A nanobody against an oyster CDC23 homolog

The starting design is a nanobody that rests its three binding loops against a largely helical piece of cell division cycle protein 23 homolog isoform X2, from the oyster family Ostreidae. The structures and binding effects described here are model predictions, and experiments might show something different.

The target sequence: MKHFFLGHIYLELQLNEEGLKIYQHLMDKGFVKSSFIVSQVAMAYNNMREVYMTVNAFTELTKMDPNRLENMDYFSNTLYIKEMRADLAHLAHRCCDIDKYREETCVVIGKCE

The starting nanobody: QVQLVETGGGLVQTGGSLRLSCKASGRTDRIAASGWFRQAPGKERDFVAKIRWPSGSTTYADSVKGRFTISRDNASNMVYLLMNNLKPEDTAVYYCAAREGFFGPLIEESDYDYWGQGTQVTVSS

Predicted structure:
């Protein structure tokens, strides 16, 4: 329990590697990954500019939580940087199907253009 | 895309020590965890140890805890398994494994994406 809060606090303080260590510890202790933990790992890699690991974590997140829009704007930026245009277009379609008026969706659509 | 090659296996007496090495080549920037598994004759591959990246967090099977140490050298893309106080039941083919994904407990054979060819460790009585 306290490790969830500590991991979140470290990411709020831009201590990305320390936050990743906390979440890896939780997984080693048998905690089942949650969409919250996966999203925090994705954001940690994003803050560290670890592009491949960012895409990997966000891809896992979208499988776990197919209706999620939170942080999809960050995912779209990473796909844009890696020039993964087919994946970016797919993300845009999914976001539009979920809620085409959300800010995240608008940002994702903008990355396709 | 990732190739793994184990070295360091051999014959050793009970109570002895051995260090296995695993060289990773190819797209090694994608590796989030490395592990060692072993397969005794007629048995399935069993988890031995893993190390996560970038944290360096380690996990060991209960049967080897306190005797084996997994480590990683990022500069050389090497993963090591230092095996101390070896016992006859440690006799097996040891396999190096690697995984691209960050998540999961990574204690099952199916959790890993890349595998080496294996190296034989034989512990004599």
């Amino acid at each position: 329990m306290k490790h969830f809060f500590l991991g979140h606090i470290y990411l709020e303080l831009q201590l990305n590697e320390e936050g990743l260590k906390i979440y890896q510890h939780l997984m080693d202790k048998g905690f089942v990954k949650s969409s919250f933990i996966v999203s925090q790992v994705a954001m940690a890699y994003n803050n560290m500019r670890e592009v491949y690991m960012t895409v990997n974590a966000f891809t896992e997140l979208t499988k776990m939580d197919p209706n999620r829009l939170e942080n999809m704007d960050y995912f779209s930026n990473t796909l844009y940087i890696k020039e993964m245009r087919a994946d970016l277009a797919h993300l845009a379609h999914r976001c539009c199907d979920i809620d085409k008026y959300r800010e995240e969706t608008c940002v994702v659509i903008g990355k396709c253009e | 895309q990732v190739q793994l090659v184990e070295t360091g296996g051999g014959l050793v007496q009970t109570g002895g020590s051995l260090r296995l090495s695993c060289k990773a080549s190819g797209r090694t920037d994608r590796i989030a965890a490395s592990g060692w598994f072993r397969q005794a004759p007629g048995k399935e591959r069993d988890f031995v140890a893993k190390i996560r990246w970038p944290s360096g967090s380690t996990t060991y099977a209960d049967s080897v805890k306190g005797r084996f140490t997994i480590s990683r050298d990022n500069a050389s893309n090497m993963v090591y398994l230092l095996m101390n106080n070896l016992k006859p039941e440690d006799t097996a083919v040891y396999y190096c494994a690697a995984r691209e994904g960050f998540f999961g407990p990574l204690i099952e054979e199916s959790d890993y994406d890349y595998w080496g060819q294996g190296t034989q460790v034989t512990v004599s009585s």

Residues are numbered straight along each chain, not by an antibody scheme. The nanobody's CDR1 meets the target's Tyr52 and Met53. CDR2 lies along the helix carrying the target's Leu20, Lys21, Gln24 and Asp28. CDR3 sets two phenylalanines against a mostly greasy patch around the target's Met27, Val38 and Val41. Each step makes one swap in the nanobody and is compared with the baseline, the best design so far.

The first swap is Arg52Asn in CDR2, where the arginine lies against the target's Gln24 and Asp28 and forms a salt bridge with the latter. The variant ranks worse. It has no reliable pose to inspect, but asparagine is short and neutral, so losing the bridge is a likely cost.

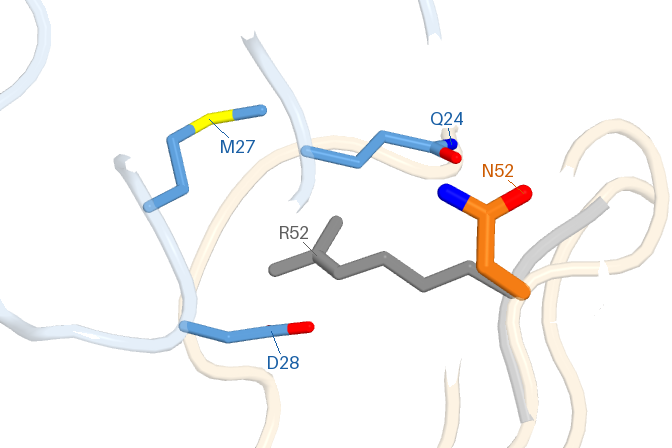
Arg52Asn overlaid on the baseline pose, with the old side chain in gray, the new one in orange and the target's Gln24, Met27 and Asp28 in blue. The close-ups each come from a single predicted structure, whose polar contacts are dashed; the discussion ignores those that don't recur across predictions.

Arg52Lys replaces the same bridging arginine with another positive residue. This also ranks worse, and its placement is uncertain. Charge alone seems insufficient: arginine reaches farther, and its flat tip can offer a carboxylate paired hydrogen bonds.

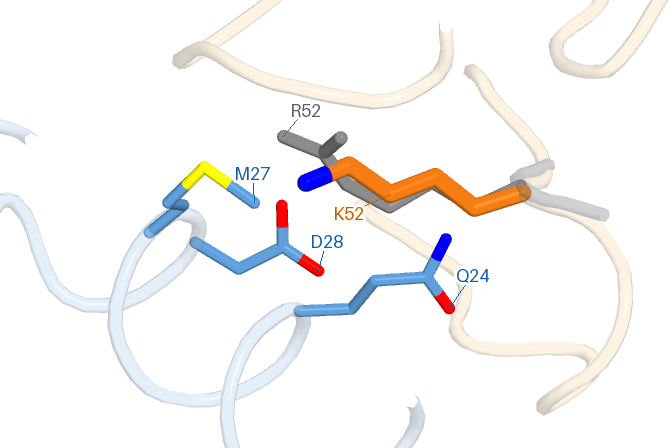
Arg52Lys overlaid on the baseline pose near the target's Gln24, Met27 and Asp28.

In CDR3, Phe102Met changes a ring that touches the target's Leu20, Gln24, Met27, Val41 and Tyr45. The ranking holds level, so phenylalanine stays. Methionine may supply similar greasy bulk, though no dependable pose confirms it.

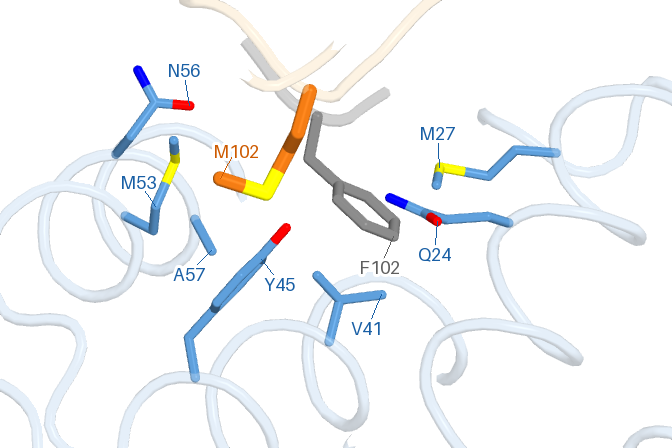
Phe102Met with the target's Met27, Val41 and Tyr45.

Ser55Gln lengthens a CDR2 residue that touches the target's Lys21 and hydrogen-bonds to its Gln24. The result is a tie with the baseline. Both side chains can hydrogen-bond, but the model cannot say where glutamine settles.

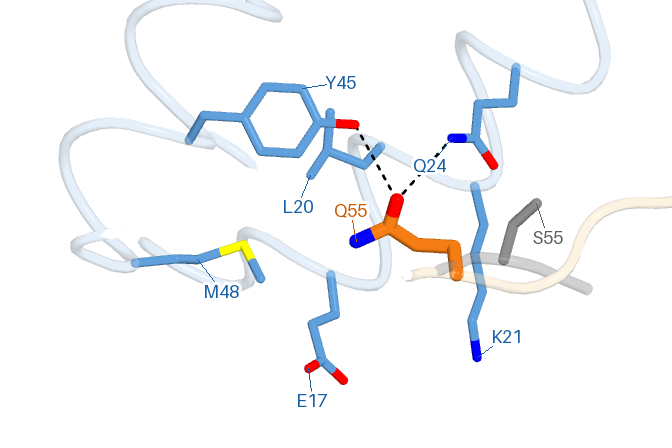
Ser55Gln with the target's Leu20, Lys21 and Gln24.

Ser57Asp puts an acid in place of a CDR2 serine that hydrogen-bonds to the target's Asp28. It ranks about the same and is not kept. The aspartate touches and hydrogen-bonds to the target's His25, while the nanobody's Pro54 picks up the target's Glu17 and Lys21. Those gains may be offset by the new negative charge sitting close to Asp28.

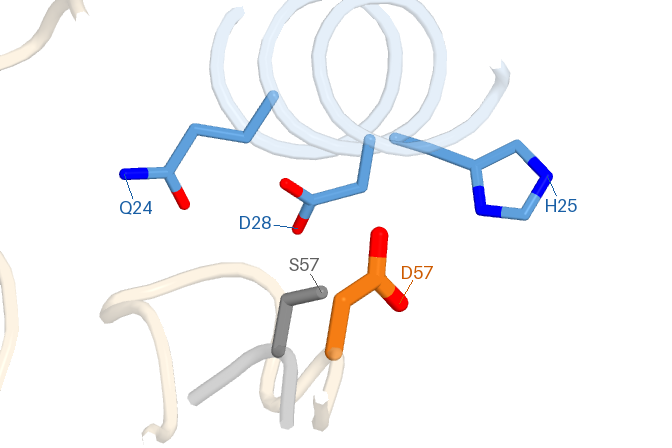
Ser57Asp with the target's Gln24, His25 and Asp28.

Thr59Lys adds a positive charge at a CDR2 position that only grazes the target's Asp28. The ranking hardly moves. The pose is too uncertain to show whether the lysine reaches that acid.

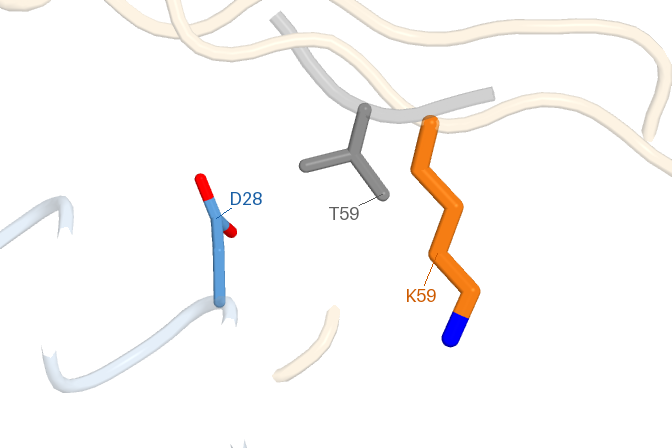
Thr59Lys with the target's Asp28.

Over in CDR1, Arg30Leu replaces an arginine leaning on the target's Tyr52. This comes out even too. No trustworthy pose emerges, but the tie suggests that the charge here matters little.

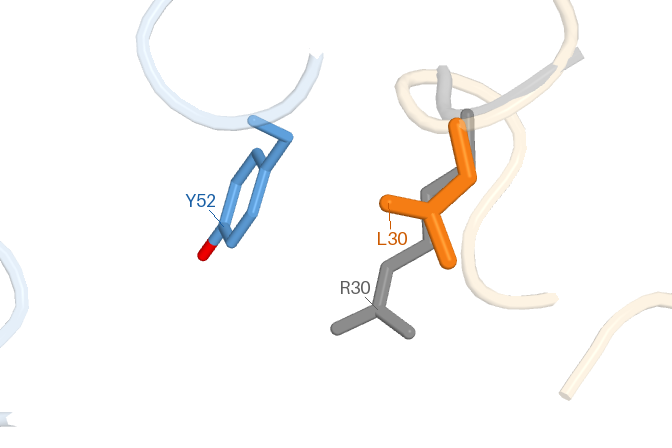
Arg30Leu with the target's Tyr52.

Arg52Ile puts a branched hydrocarbon where the nanobody's arginine meets the target's Gln24 and Asp28. It ranks worse, again without a settled pose. With polar, positive and greasy substitutes all falling short, arginine's combination of shape and charge is probably what suits this spot.

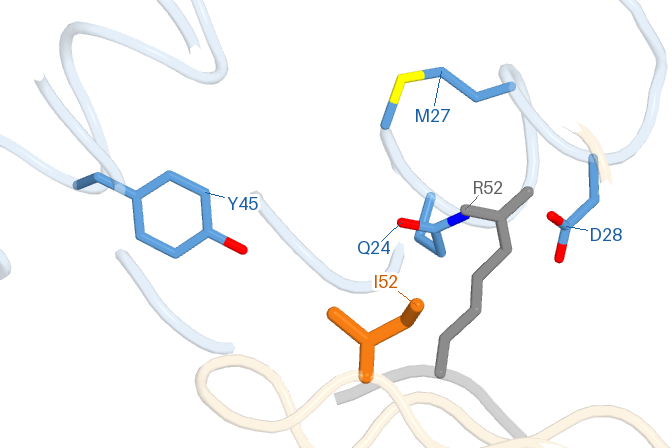
Arg52Ile overlaid on the baseline pose near the target's Gln24, Met27, Asp28 and Tyr45.

Phe103Pro removes a CDR3 ring that contacts the target's Met27, Lys33, Val38, Val41, Ala57 and Glu60. The variant ranks level with the baseline, which is still the starting design. Proline only brushes Met27, but the neighboring Phe102 gives up the target's Gln24 and Tyr45 and takes on its Val38, Asn56 and Ala57. One ring apparently covers in part for the other.

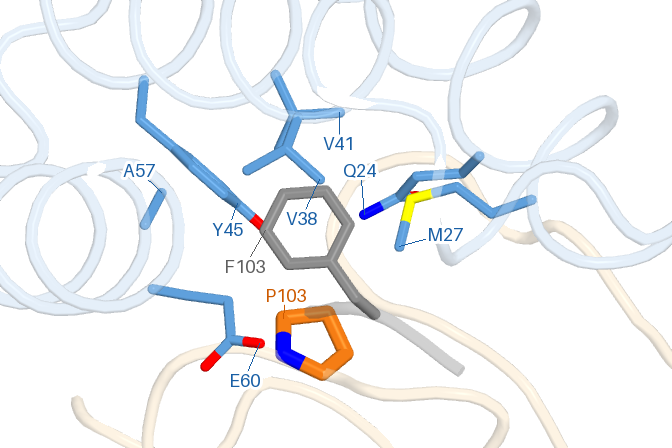
Phe103Pro with the target's Met27, Val38, Val41, Ala57 and Glu60.

Lys50Asn changes the other CDR2 residue that forms a salt bridge with the target's Asp28. The design ranks worse. Its pose is unresolved, though a neutral amide cannot supply the lost charge pairing.

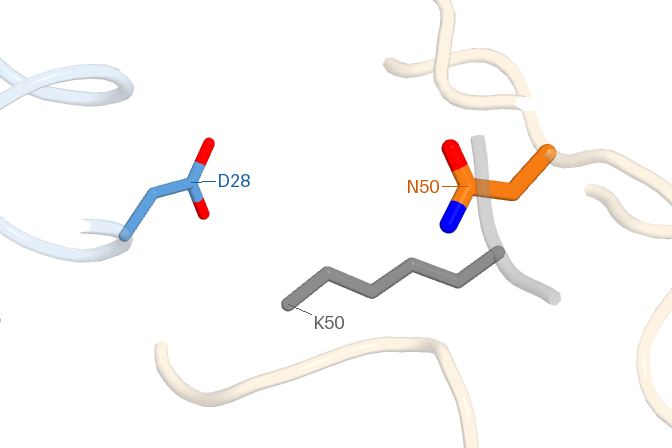
Lys50Asn with the target's Asp28.

Pro54Phe brings an aromatic ring to a CDR2 position resting on the target's Leu20. It ranks neither better nor worse. With no firm pose, there is no telling whether the added bulk finds a place.

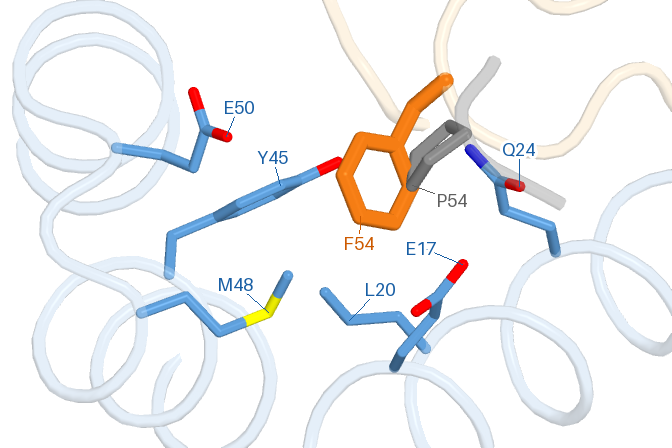
Pro54Phe with the target's Leu20, Tyr45 and Met48.

Lys50Thr exchanges the lysine paired with the target's Asp28 for a small polar residue. A worse ranking follows, and the model cannot place the variant with confidence. Both replacements at this position are shorter and uncharged, which points to the salt bridge as the thing they lack.

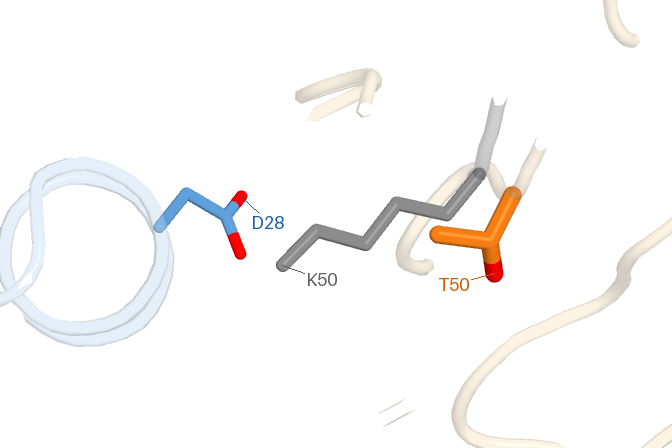
Lys50Thr with the target's Asp28.

Pro54Ile returns to the proline that touches the target's Leu20. This one ranks better and becomes the baseline. Isoleucine keeps Leu20 and also reaches the target's Tyr45, while the nanobody's Phe102 gains the target's Tyr23. Since phenylalanine brought no gain here, the likely benefit is the fit of a branched, medium-sized side chain more than greasiness alone.

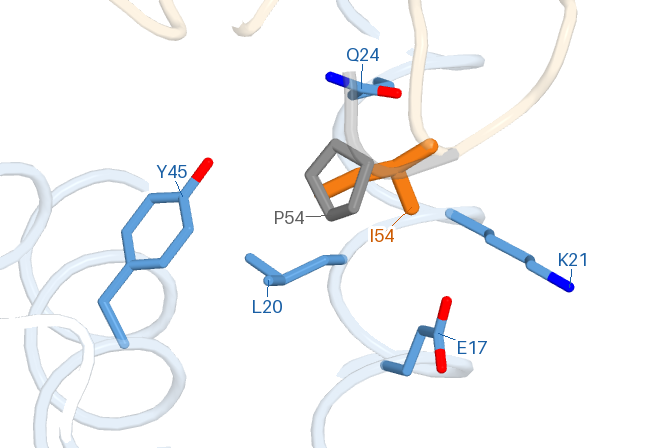
Pro54Ile with the target's Leu20, Gln24 and Tyr45.

Glu100Arg reverses a charge in CDR3. The glutamate hydrogen-bonded to the target's Tyr52 at the start, but in the current baseline it only skims the target's Met53 and Asn56. The swap ranks worse and is dropped. There is no reliable pose, and such faint contacts do not explain the loss.

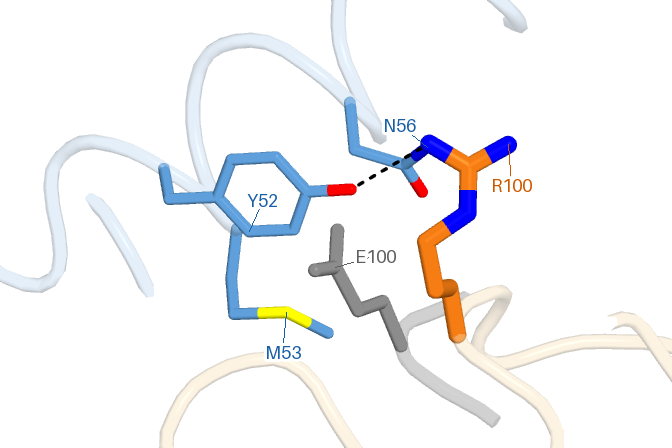
Glu100Arg with the target's Tyr52, Met53 and Asn56.

Phe103Leu trims the CDR3 ring, which now touches the target's Met27, Lys33, Val38, Val41 and Glu60. The variant ranks better, so Leu103 joins Ile54 in the baseline. Leucine touches just the target's Val32 and Glu60, but other loops adjust: the nanobody's Ala32 meets the target's Met53, and Ile54 extends to the target's Met48 and Glu50. Meanwhile, the nanobody's Ser55 loses its packing and a backbone hydrogen bond with Gln24, and its Arg52 loses some contact with Asp28. A smaller side chain may let the whole nanobody seat better, though the tie with proline suggests that shrinking is not enough.

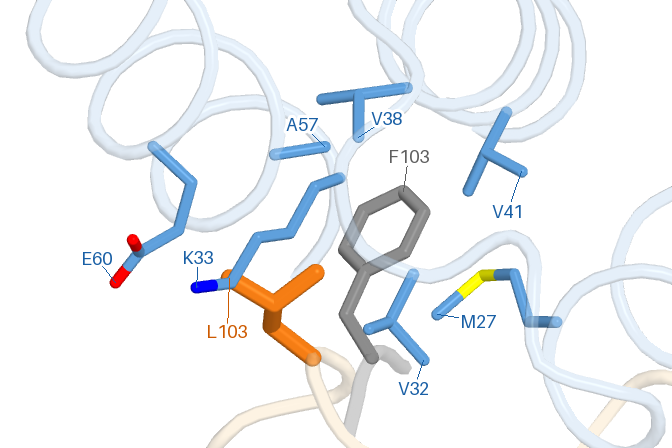
Phe103Leu with the target's Met27, Val32, Val38, Val41 and Glu60.

Pro105Ile changes a CDR3 proline that sits at the fringe of the target's Asp28 and Val32. It ranks better and is carried forward. Isoleucine lies against the target's Asp28 and Gly30, where a helix gives way to a loop. Glycine has no side chain, so the branched hydrocarbon can probably nestle close to the backbone there.

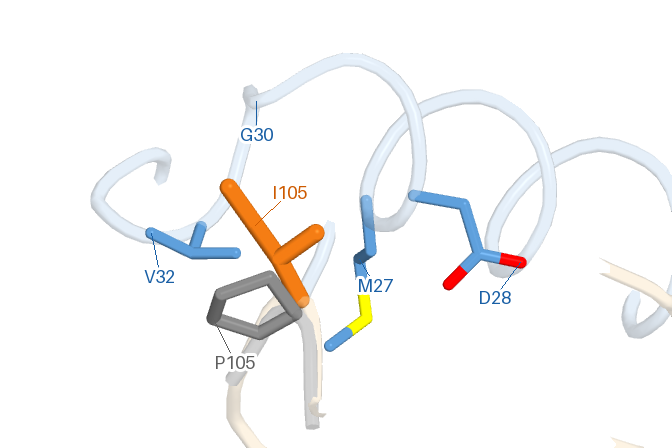
Pro105Ile with the target's Asp28, Gly30 and Val32.

Asp29Phe replaces a CDR1 acid that rests against the target's Tyr52. The ranking is essentially unchanged, and aspartate stays. The ring touches the same tyrosine, while the nanobody's Phe102 loses the target's Tyr45, so any benefit from pairing aromatics may be cancelled elsewhere.

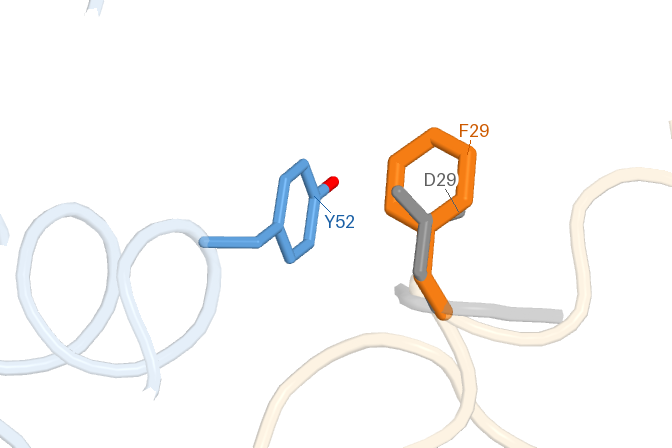
Asp29Phe with the target's Tyr52.

Ile107Arg alters a CDR3 residue with no lasting contact with the target. It ranks about the same and is left behind. Arginine makes no steady contact either, which probably explains the tie.

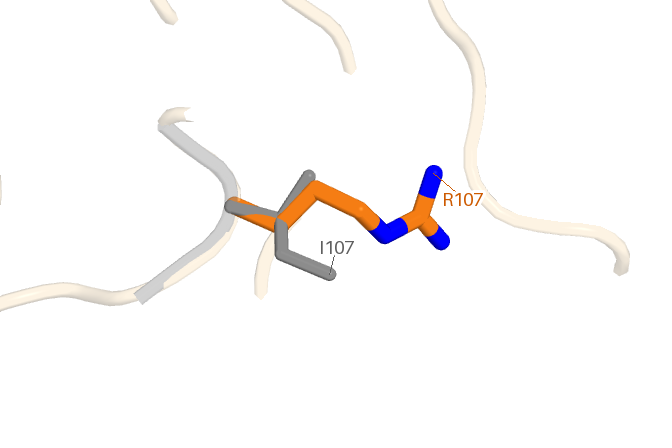
Ile107Arg, with no target residue near enough to draw.

Leu103Phe restores the original ring in place of the leucine touching the target's Val32 and Glu60, now with Ile105 present. It ranks far worse, and leucine stays. The ring regains the target's Met27, Val38, Val41 and Ala57. The nanobody's Ala32 trades the target's Met53 for a backbone hydrogen bond to Gln24, and its Arg52 rests against Asp28 again. Ile54 gains the target's Lys21 but loses its Tyr45 and Met48. The ring seems to win local contacts by pushing the other loops into a poorer arrangement.

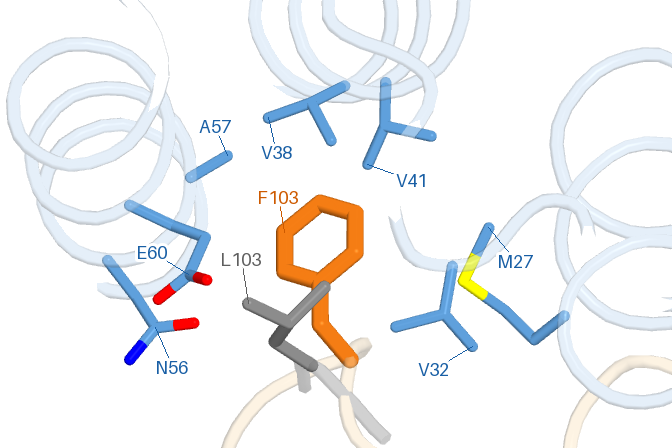
Leu103Phe with the target's Met27, Val32, Val38, Val41, Ala57 and Glu60.

The best design overall is Pro54Ile + Phe103Leu + Pro105Ile. It ranks far better than the start, although its predicted interface is only moderately confident.

Its sequence: QVQLVETGGGLVQTGGSLRLSCKASGRTDRIAASGWFRQAPGKERDFVAKIRWISGSTTYADSVKGRFTISRDNASNMVYLLMNNLKPEDTAVYYCAAREGFLGILIEESDYDYWGQGTQVTVSS

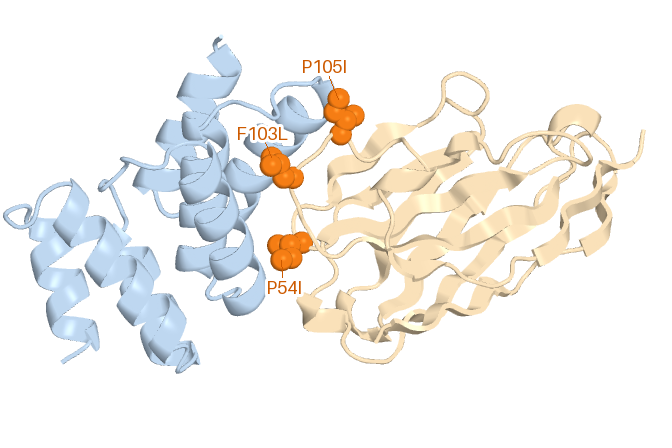
The final complex, with the target in pale blue, the nanobody in pale orange and the changed side chains as orange spheres.

The predictions favor a binder that meets the target's Asp28 with salt bridges from Lys50 and Arg52, and fills the surrounding surface with branched, medium-sized hydrophobic side chains. Ile54 covers the target's Leu20, Tyr45 and Met48, Leu103 sits by its Val32 and Glu60, and Ile105 lies over its Asp28 and Gly30. Position 102 occupies the greasy patch around the target's Met27, Val38, Val41 and Tyr45, where phenylalanine serves and methionine ranks similarly.

The computed rankings argue against shortening or neutralizing the nanobody's Lys50, replacing its Arg52 even with lysine, putting arginine at 100, or returning to phenylalanine at 103. Binder positions 29, 30, 55, 57, 59 and 107 tolerate the swaps tried but gain nothing from them. Against this target, predicted binding appears to depend more on how the loops sit together than on how much any one side chain touches.